Improving a nanobody against the exodeoxyribonuclease 7 small subunit

The target is the small subunit of bacterial exodeoxyribonuclease 7.

Target sequence: MTEKTKRKEEPVGEPGSFEDAIERLETLVAGLESGEVPLEKSVKAFEEGQRLIAYCEKTLKAAEQALKQIAADADKALGNRDEPK

Starting nanobody, numbered sequentially along its chain, as is the target: EVQLAESGGGLVEPGGSLRLSCAASGRSISNFIMGWGRQAPGKQRELVATILPGGITNYVDSVKGRFTISRDNAKNTVYLQMNSLKPEDTAVYYCNARVASIYRGIEESWGQGTQVTVSS

Predicted complex (target, then binder):
Amino acid sequence: MTEKTKRKEEPVGEPGSFEDAIERLETLVAGLESGEVPLEKSVKAFEEGQRLIAYCEKTLKAAEQALKQIAADADKALGNRDEPK
Amino acid sequence: EVQLAESGGGLVEPGGSLRLSCAASGRSISNFIMGWGRQAPGKQRELVATILPGGITNYVDSVKGRFTISRDNAKNTVYLQMNSLKPEDTAVYYCNARVASIYRGIEESWGQGTQVTVSS
């Protein structure tokens, strides 16, 4: 199911931020709910949604790592666990 | 908030073509569902073509194959190419823009419209 990766077709750019990606994803869902995605294009809509979700996951992981680094830098006695390298 | 300005309407003979433009301002349209609606005299306004941020298009049956919606996000502009025009296509055509807000639901805007008249 996941391997229909043929077109990332957008000439449209990737999202510029997490908030941008969420806005695009919610707008895609609104289009699906209003019947503005023809049935024959449902696979393309699903693939676009998966791409946006993957972007969001990547961005959240990067934010998590940044927060761990900030906490490690600021907390020398009582931080969370030791920072991995 | 996005502001929409349509242009390109006019009088054309049956079988002719017109290209409508919708210039957007205030916000980038790159995340919006853009569309064209039309309202003929005595009828309700109906969306006839839409295009999603990812480029997926949808058309009502009465214009499918004759109308093509497209977008140019770099110019913040949406187009409607109308070919093989029929008298039944006579209407005021309005640009439509919708976007989902993560806190507020759907925000929708319409332009002021441009007249298309198809008449012999």
């Amino acid at each position: 199911m996941t391997e229909k990766t043929k077109r990332k077709e957008e000439p449209v750019g990737e999202p510029g931020s997490f908030e941008d990606a969420i806005e695009r994803l919610e707008t895609l869902v609104a289009g699906l709910e209003s019947g503005e995605v023809p049935l024959e294009k449902s696979v393309k809509a699903f693939e676009e949604g998966q791409r946006l979700i993957a972007y969001c996951e990547k961005t959240l992981k990067a934010a998590e790592q940044a927060l761990k680094q900030i906490a490690a830098d600021a907390d020398k006695a009582l931080g969370n666990r030791d920072e991995p390298k | 908030e996005v502001q929409l300005a349509e242009s390109g309407g006019g009088l054309v003979e049956p079988g002719g073509s017109l290209r409508l433009s919708c210039a957007a301002s205030g916000r980038s349209i790159s995340n919006f569902i853009m569309g064209w609606g039309r309202q003929a005299p005595g009828k309700q306004r109906e969306l006839v073509a839409t295009i999603l941020p990812g480029g997926i298009t949808n058309y009502v049956d009465s214009v499918k194959g004759r109308f093509t919606i497209s977008r140019d996000n770099a110019k913040n502009t949406v187009y409607l190419q109308m070919n093989s025009l029929k008298p039944e296509d006579t209407a005021v055509y309005y640009c439509n823009a919708r976007v989902a807000s993560i806190y507020r639901g759907i925000e929708e805007s319409w332009g002021q419209g441009t007249q298309v008249t198809v008449s012999s």

All structures and binding effects described here are computed predictions, not measurements.

Round 1 makes the mutation I106M in the binder's CDR3. The prediction suggests binding essentially unchanged from the starting design, our first baseline. Isoleucine rests against target A30, and methionine, also hydrophobic, does the same job. Small gains elsewhere, such as binder P53 meeting target R24, make no evident difference, and the baseline stays.

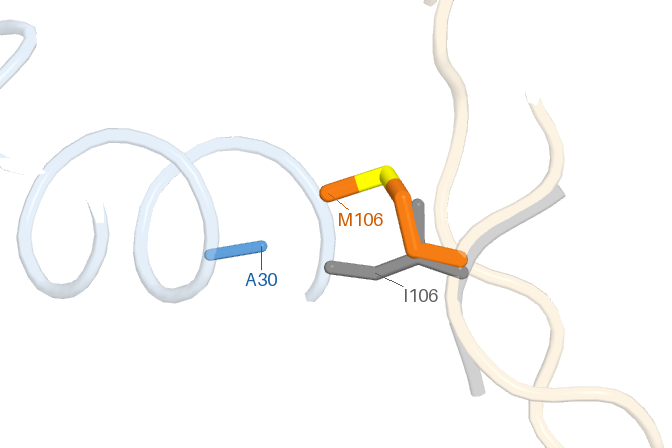
I106M beside target A30, with the old side chain in gray, the new one in orange and the target in blue. Each close-up shows one of several predicted models, with close polar atoms joined by dashes; some don't hold up in repeat predictions, and the text doesn't count them.

Round 2 pairs R27W in CDR1 with G54R in CDR2. The predicted effect on binding is detrimental. Binder R27 forms a salt bridge with target E23, which tryptophan cannot do, while binder G54 only grazes target V12 and E48. The variant cannot be placed reliably on the target, so lost charge pairing and crowding by the new arginine are only possible causes. Neither mutation is kept.

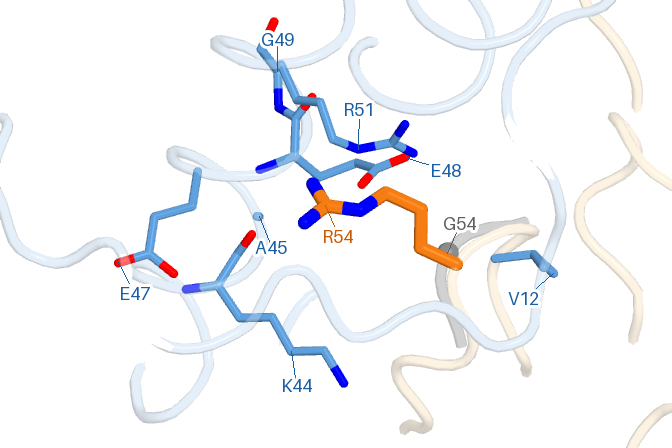
G54R laid onto the baseline pose, near target V12, K44, E48 and R51.

Round 3 introduces N58F in CDR2, which is predicted to favor complex formation. Asparagine lies against E36 and P38 in a target loop. Phenylalanine keeps both and adds V37, so its ring plausibly covers the loop's nonpolar surface better. Elsewhere, binder P53 trades target T27 for R24, and binder T57 loses a hydrogen bond to target K41. N58F joins the baseline.

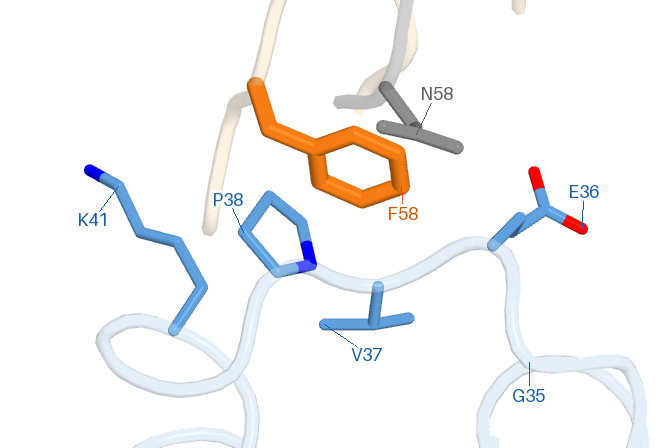
N58F with target E36, V37, P38 and K41.

Round 4 combines N31K in CDR1 with L52I in CDR2. After these mutations, the binder is expected to hold the target far more loosely than the baseline does. Binder N31 hydrogen-bonds to target E23 and sits against R24, while binder L52 touches target L28. Lysine might be repelled by that arginine, but no dependable structure emerges to show it, and the mutations cannot be judged separately. Both are dropped.

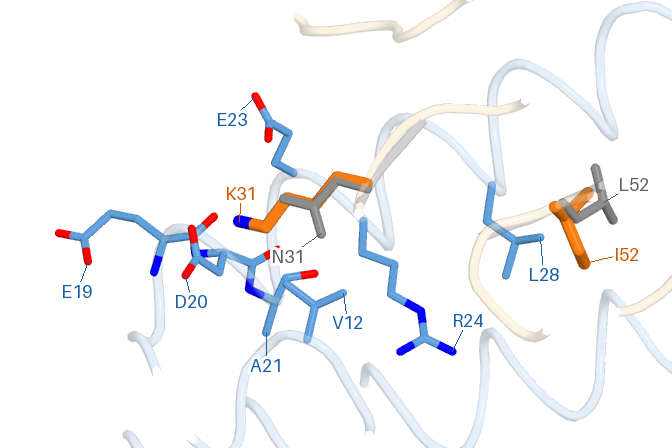
N31K and L52I laid onto the baseline pose, with target D20, E23, R24 and L28.

Round 5 tries P53L in CDR2. The calculation suggests about the same binding. Proline touches target R24, and leucine extends along that helix to T27 and L28 as well. The wider contact brings no clear benefit, for reasons the structure does not reveal, so proline stays.

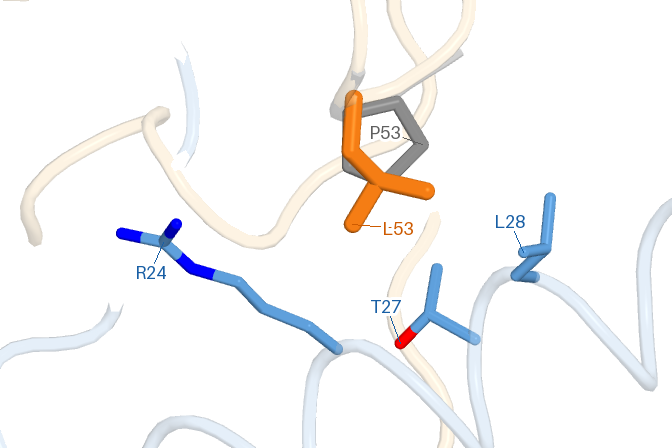
P53L with target R24, T27 and L28.

Round 6 makes R98Y and V99L, both in CDR3. Their computed effect on binding is unfavorable. Tyrosine gives up the salt bridge to target E36, instead lying across T27, A30, G31, S34 and E36 and hydrogen-bonding to the A30 backbone. Leucine touches target E23 just as valine does. The binder shifts, making new contacts elsewhere but losing its R27 salt bridge and the contact of its I56 with target K41 and A45. The gains apparently do not repay the losses, and the baseline stands.

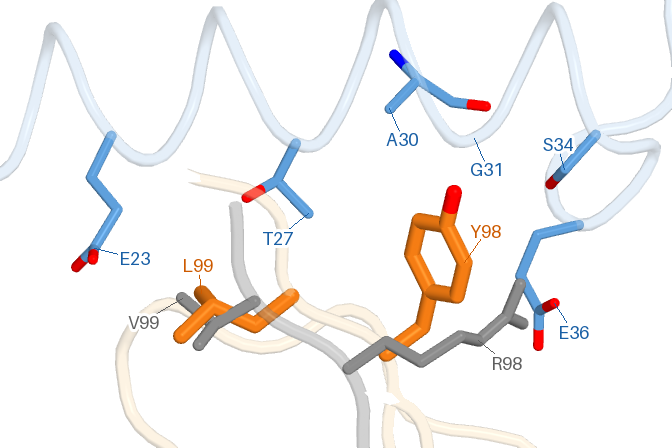
R98Y and V99L with target E23, T27, A30 and E36.

Round 7 tests F58Y in CDR2, which is predicted to leave complex formation largely unaffected. The ring still covers target E36, V37 and P38, and its new hydroxyl hydrogen-bonds to E36. Such a bond may gain little because both partners must give up bonds to water. Phenylalanine is retained.

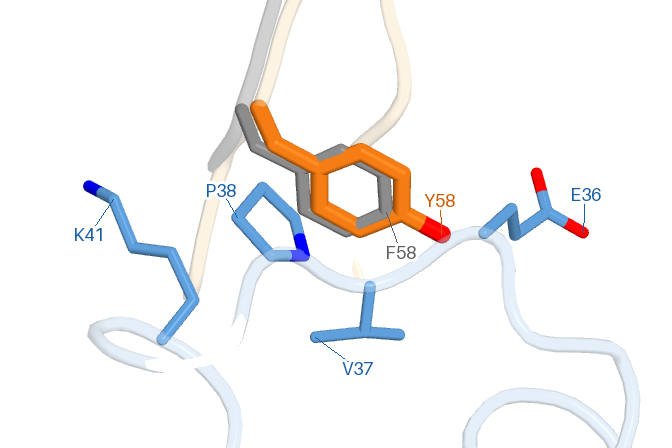
F58Y with target E36, V37, P38 and K41.

Round 8 brings together R27F in CDR1 and S101D in CDR3. With them, the binder's modelled grip is much looser than the baseline's, and its position is uncertain. Phenylalanine cannot keep the salt bridge to target E23. Binder S101 only brushes target E26, but aspartate there would bring negative charge toward an acidic patch. Either change could hurt, and neither is carried forward.

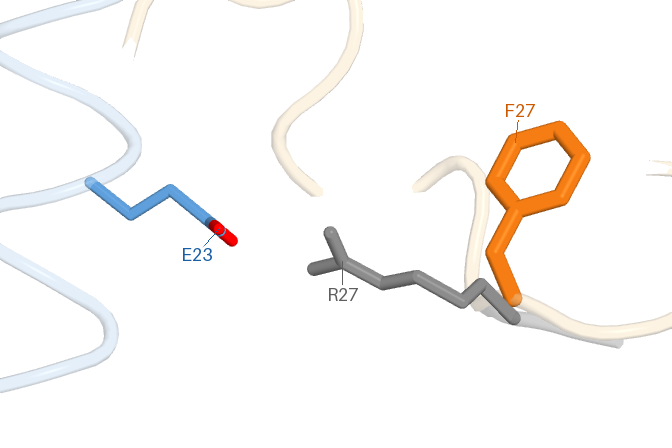
R27F laid onto the baseline pose, beside target E23.

Round 9 pairs F58H in CDR2 with A100K in CDR3. The prediction points to much poorer binding. Histidine, smaller and more polar than phenylalanine, keeps target E36 and P38 but loses V37. Lysine preserves the backbone hydrogen bond to target T27 and adds a salt bridge to E26, while binder I106 leaves target A30. Lost nonpolar contact may outweigh the new charge pair, though it hardly explains so large a drop. The baseline is unchanged.

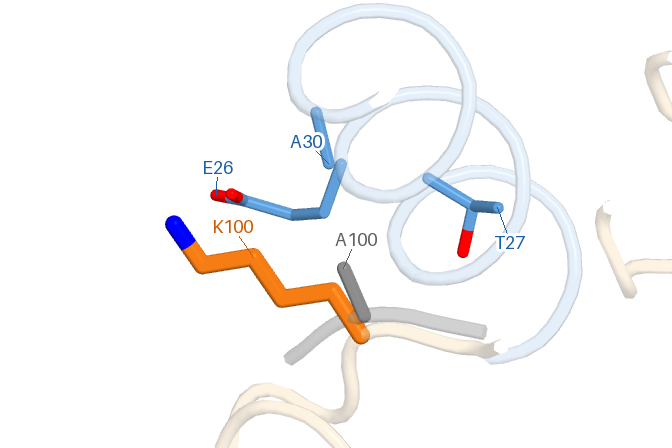
A100K with target E26, T27 and A30.

Round 10 makes S30R and I33T in CDR1. The predicted effect is strongly detrimental. Binder S30 has no stable partner to lose, whereas binder I33 leans on target T27. Threonine would shrink that hydrophobic contact, and arginine might be unwelcome near target R24. With no trustworthy model of the complex, both ideas remain conjecture. The pair is discarded.

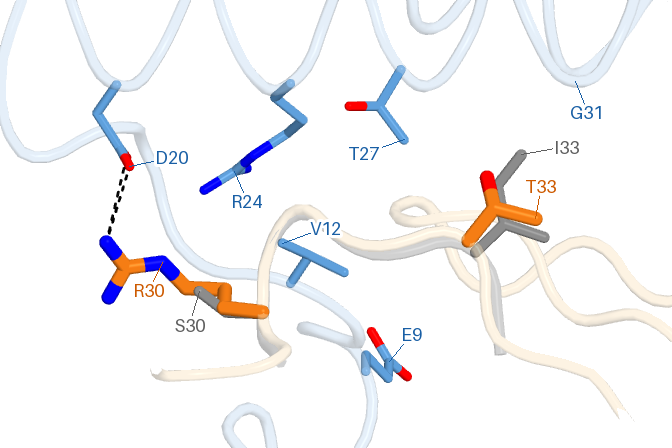
S30R and I33T with target D20, R24, T27 and G31.

Round 11 combines I33W in CDR1 with L52I in CDR2. Together they are predicted to favor complex formation. Where binder I33 reaches only target T27, tryptophan spans T27, L28 and G31 on the helix and E36 and V37 in the loop. Glycine has no side chain, so target G31 plausibly leaves room for the broad ring. Binder I52, meanwhile, almost loses touch with target L28. Binder framework residue K64 gains a salt bridge to target E40, and the backbone of binder I102 gains a hydrogen bond to target E26. The contacts point to tryptophan, but it is not tested alone. Both mutations enter the baseline.

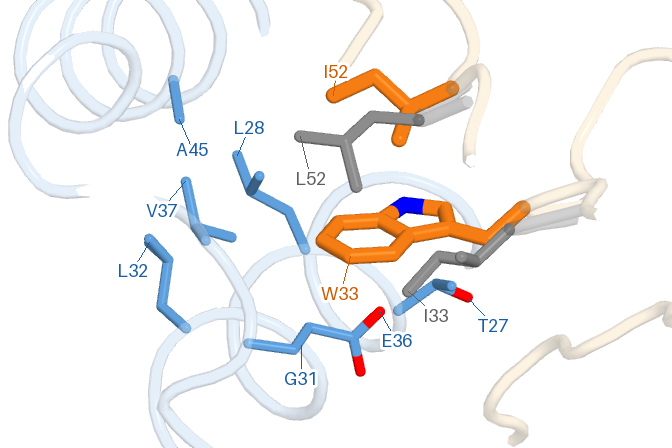
I33W and L52I with target T27, L28, G31, E36 and V37.

Round 12 makes S30T in CDR1 and S101T in CDR3. Afterward, the binder is expected to hold on more loosely than the baseline does. Position 30 skims target R24 either way, and position 101 adds only a glancing contact with target E23 to the one with E26. These contacts do not explain the decline. Both serines stay.

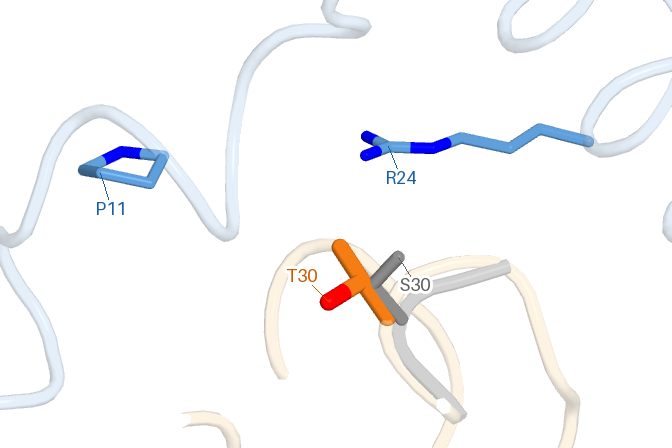
S30T with target P11 and R24.

Round 13 tries I52F in CDR2 with I102L in CDR3. The calculation suggests far weaker binding. Binder I52 scarcely reaches target L28, but that need not mean there is space for a ring. Binder I102 lies against target E26 and bonds to it through the backbone, an arrangement that leucine's different branching might disturb. The variant has no well-defined placement, so the cause stays open, and the baseline is kept.

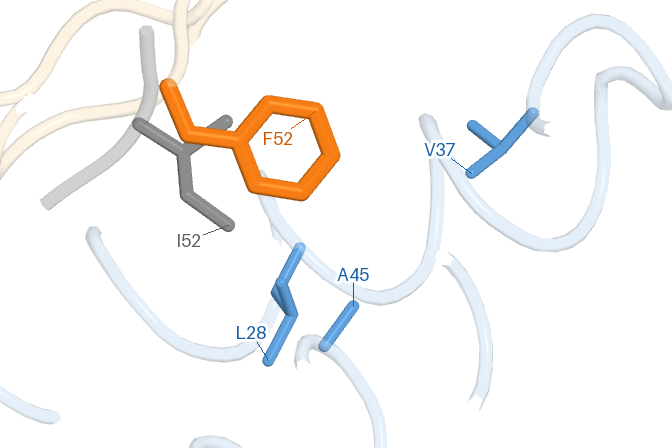
I52F with target L28, V37 and A45.

Round 14 tests R98Y alone in CDR3. Its modelled effect on binding is detrimental. The salt bridge to target E36 gives way to a contact with T27. Binder W33 also loses target E36, and binder I56 loses target K41 and A45, although binder F58 picks up that lysine. This isolates a mutation from round 6 and suggests that arginine's pairing with the target loop helps seat other residues too. Arginine remains.

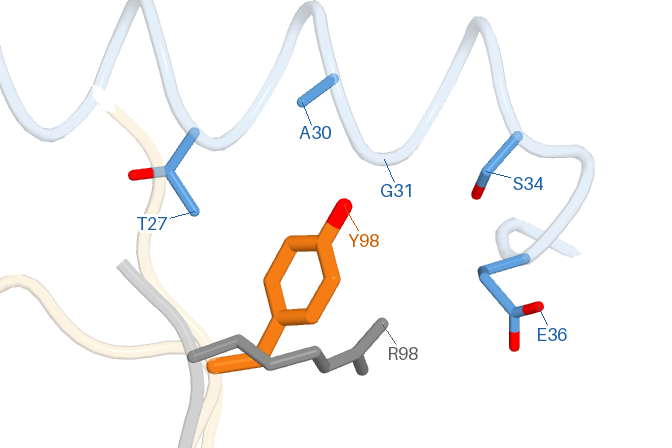
R98Y with target T27, A30, G31, S34 and E36.

Round 15 introduces I102K and I106M in CDR3. The pair is predicted to promote complex formation. Lysine gives up isoleucine's contacts with target E26 and finds no lasting partner, though its charge may suit this acidic area from a distance. Methionine settles against target T27 and A30, where the baseline's I106 only grazes A30. Since I106M is neutral in round 1, the gain could come from lysine, the combination or the altered surroundings. Both mutations are carried forward.

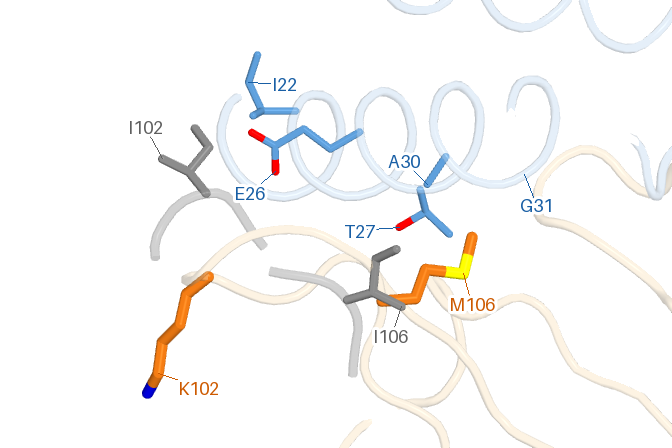
I102K and I106M with target E26, T27 and A30.

Round 16 pairs N31L in CDR1 with R98K in CDR3. The binder's predicted hold is then far looser than the baseline's. Binder N31 now hydrogen-bonds to target D20, E23 and R24, whereas nonpolar leucine merely touches D20. Lysine preserves the salt bridge to target E36, but binder W33 and F58 both lose contact with that glutamate. The missing hydrogen bonds are a plausible cause, although lysine may contribute. Neither mutation is adopted.

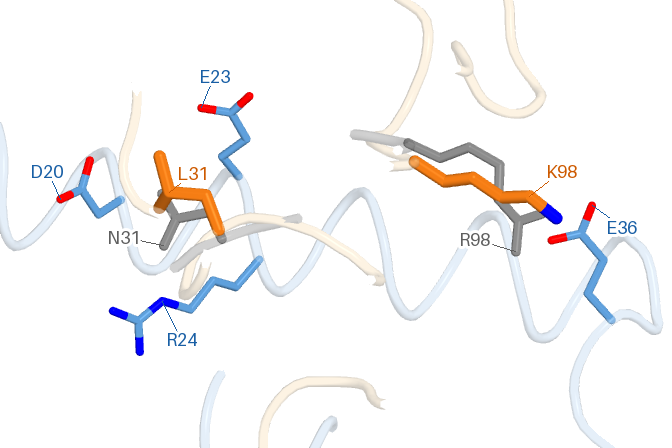
N31L and R98K with target D20, E23, R24 and E36.

Round 17 makes N31D in CDR1 and P53D in CDR2. The prediction indicates much poorer binding. Both original residues touch target R24, which might attract aspartate, but binder N31 also bonds to the acidic target residues D20 and E23. Aspartate lacks asparagine's hydrogen-bond donor and would face like charges there. That reading is tentative, as the variant yields no convincing bound structure. The baseline stays.

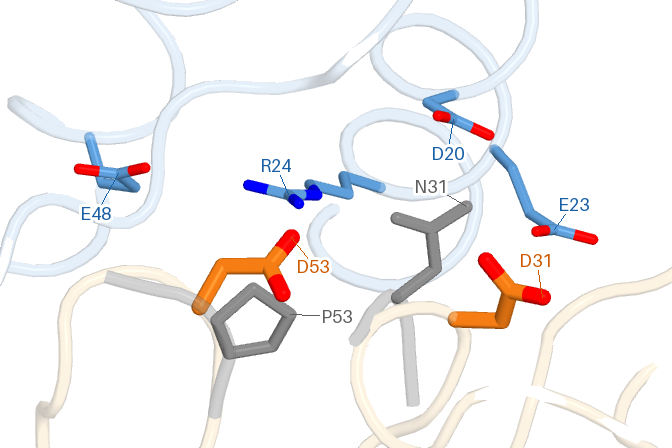
N31D and P53D laid onto the baseline pose, with target D20, E23, R24 and E48.

Round 18 combines R27H and N31E in CDR1. The computed effect on binding is severely unfavorable. Histidine loses the salt bridge to target E23 and makes no consistent contact. Glutamate still lies against target D20, E23 and R24, but without asparagine's hydrogen bonds and with its charge close to the acids. Binder W33 and F58 again lose target E36. Less attraction and more repulsion probably act together, and both mutations are dropped.

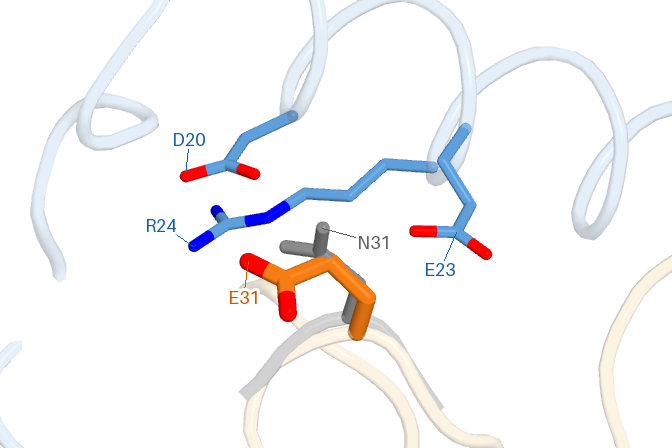
N31E with target D20, E23 and R24.

Round 19 tries W33Y in CDR1 with P53Y in CDR2. They are predicted to disfavor complex formation. Binder Y33 hydrogen-bonds to the target backbone at T27 and L28 but no longer reaches V37. Binder Y53 bonds to the backbone of target R24 and adds contacts with the target's L28, E48 and L52. Reduced loop coverage or the cost of burying hydroxyls may be responsible, but the contacts do not settle it. Neither mutation is kept.

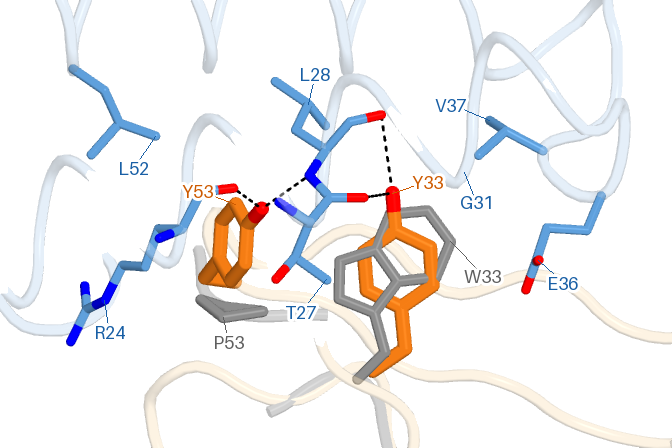
W33Y and P53Y with target R24, T27, L28, V37 and L52.

The best design is the baseline from round 15, carrying I33W, L52I, N58F, I102K and I106M. It is predicted to bind far better than the starting nanobody, with moderate confidence in the modelled interface.

Final sequence: EVQLAESGGGLVEPGGSLRLSCAASGRSISNFWMGWGRQAPGKQRELVATIIPGGITFYVDSVKGRFTISRDNAKNTVYLQMNSLKPEDTAVYYCNARVASKYRGMEESWGQGTQVTVSS

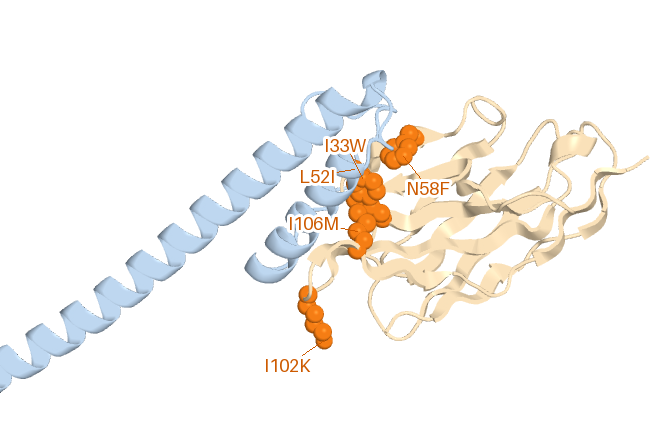
The whole final complex, with the target in pale blue, the binder in pale orange and side chains that differ from the start as orange spheres.

Against this target, the predictions favor large aromatic side chains over the stretch from target T27 to P38. Binder W33 spans helix and loop, while position 58 covers the loop about equally well with phenylalanine or tyrosine. All of these rings reach target V37, and the variants seen to lose that contact fare worse. Around them, binder M106 rests on target T27 and A30, binder I56 on target K41, K44 and A45, and binder V99 and A100 on target E23, E26 and T27.

The predictions also favor positive or hydrogen-bonding partners for the target's acids. Binder R27 pairs with target E23, binder R98 with target E36, and binder K64 with target E40. At binder position 31, asparagine's neutral amide can both donate and accept hydrogen bonds, which appears to suit the mixed charges of target D20, E23 and R24. Every variant replacing binder N31 or R27 fares worse, though each carries a second mutation. The case for binder R98 includes a direct test against tyrosine.

The computed results argue against trading those arginines for rings, placing acidic side chains near target D20, E23 and E26, or putting smaller, more polar residues at binder positions 33 and 58. They also caution against judging a mutation by added contact alone, since several variants touch more of the target with no gain in predicted binding.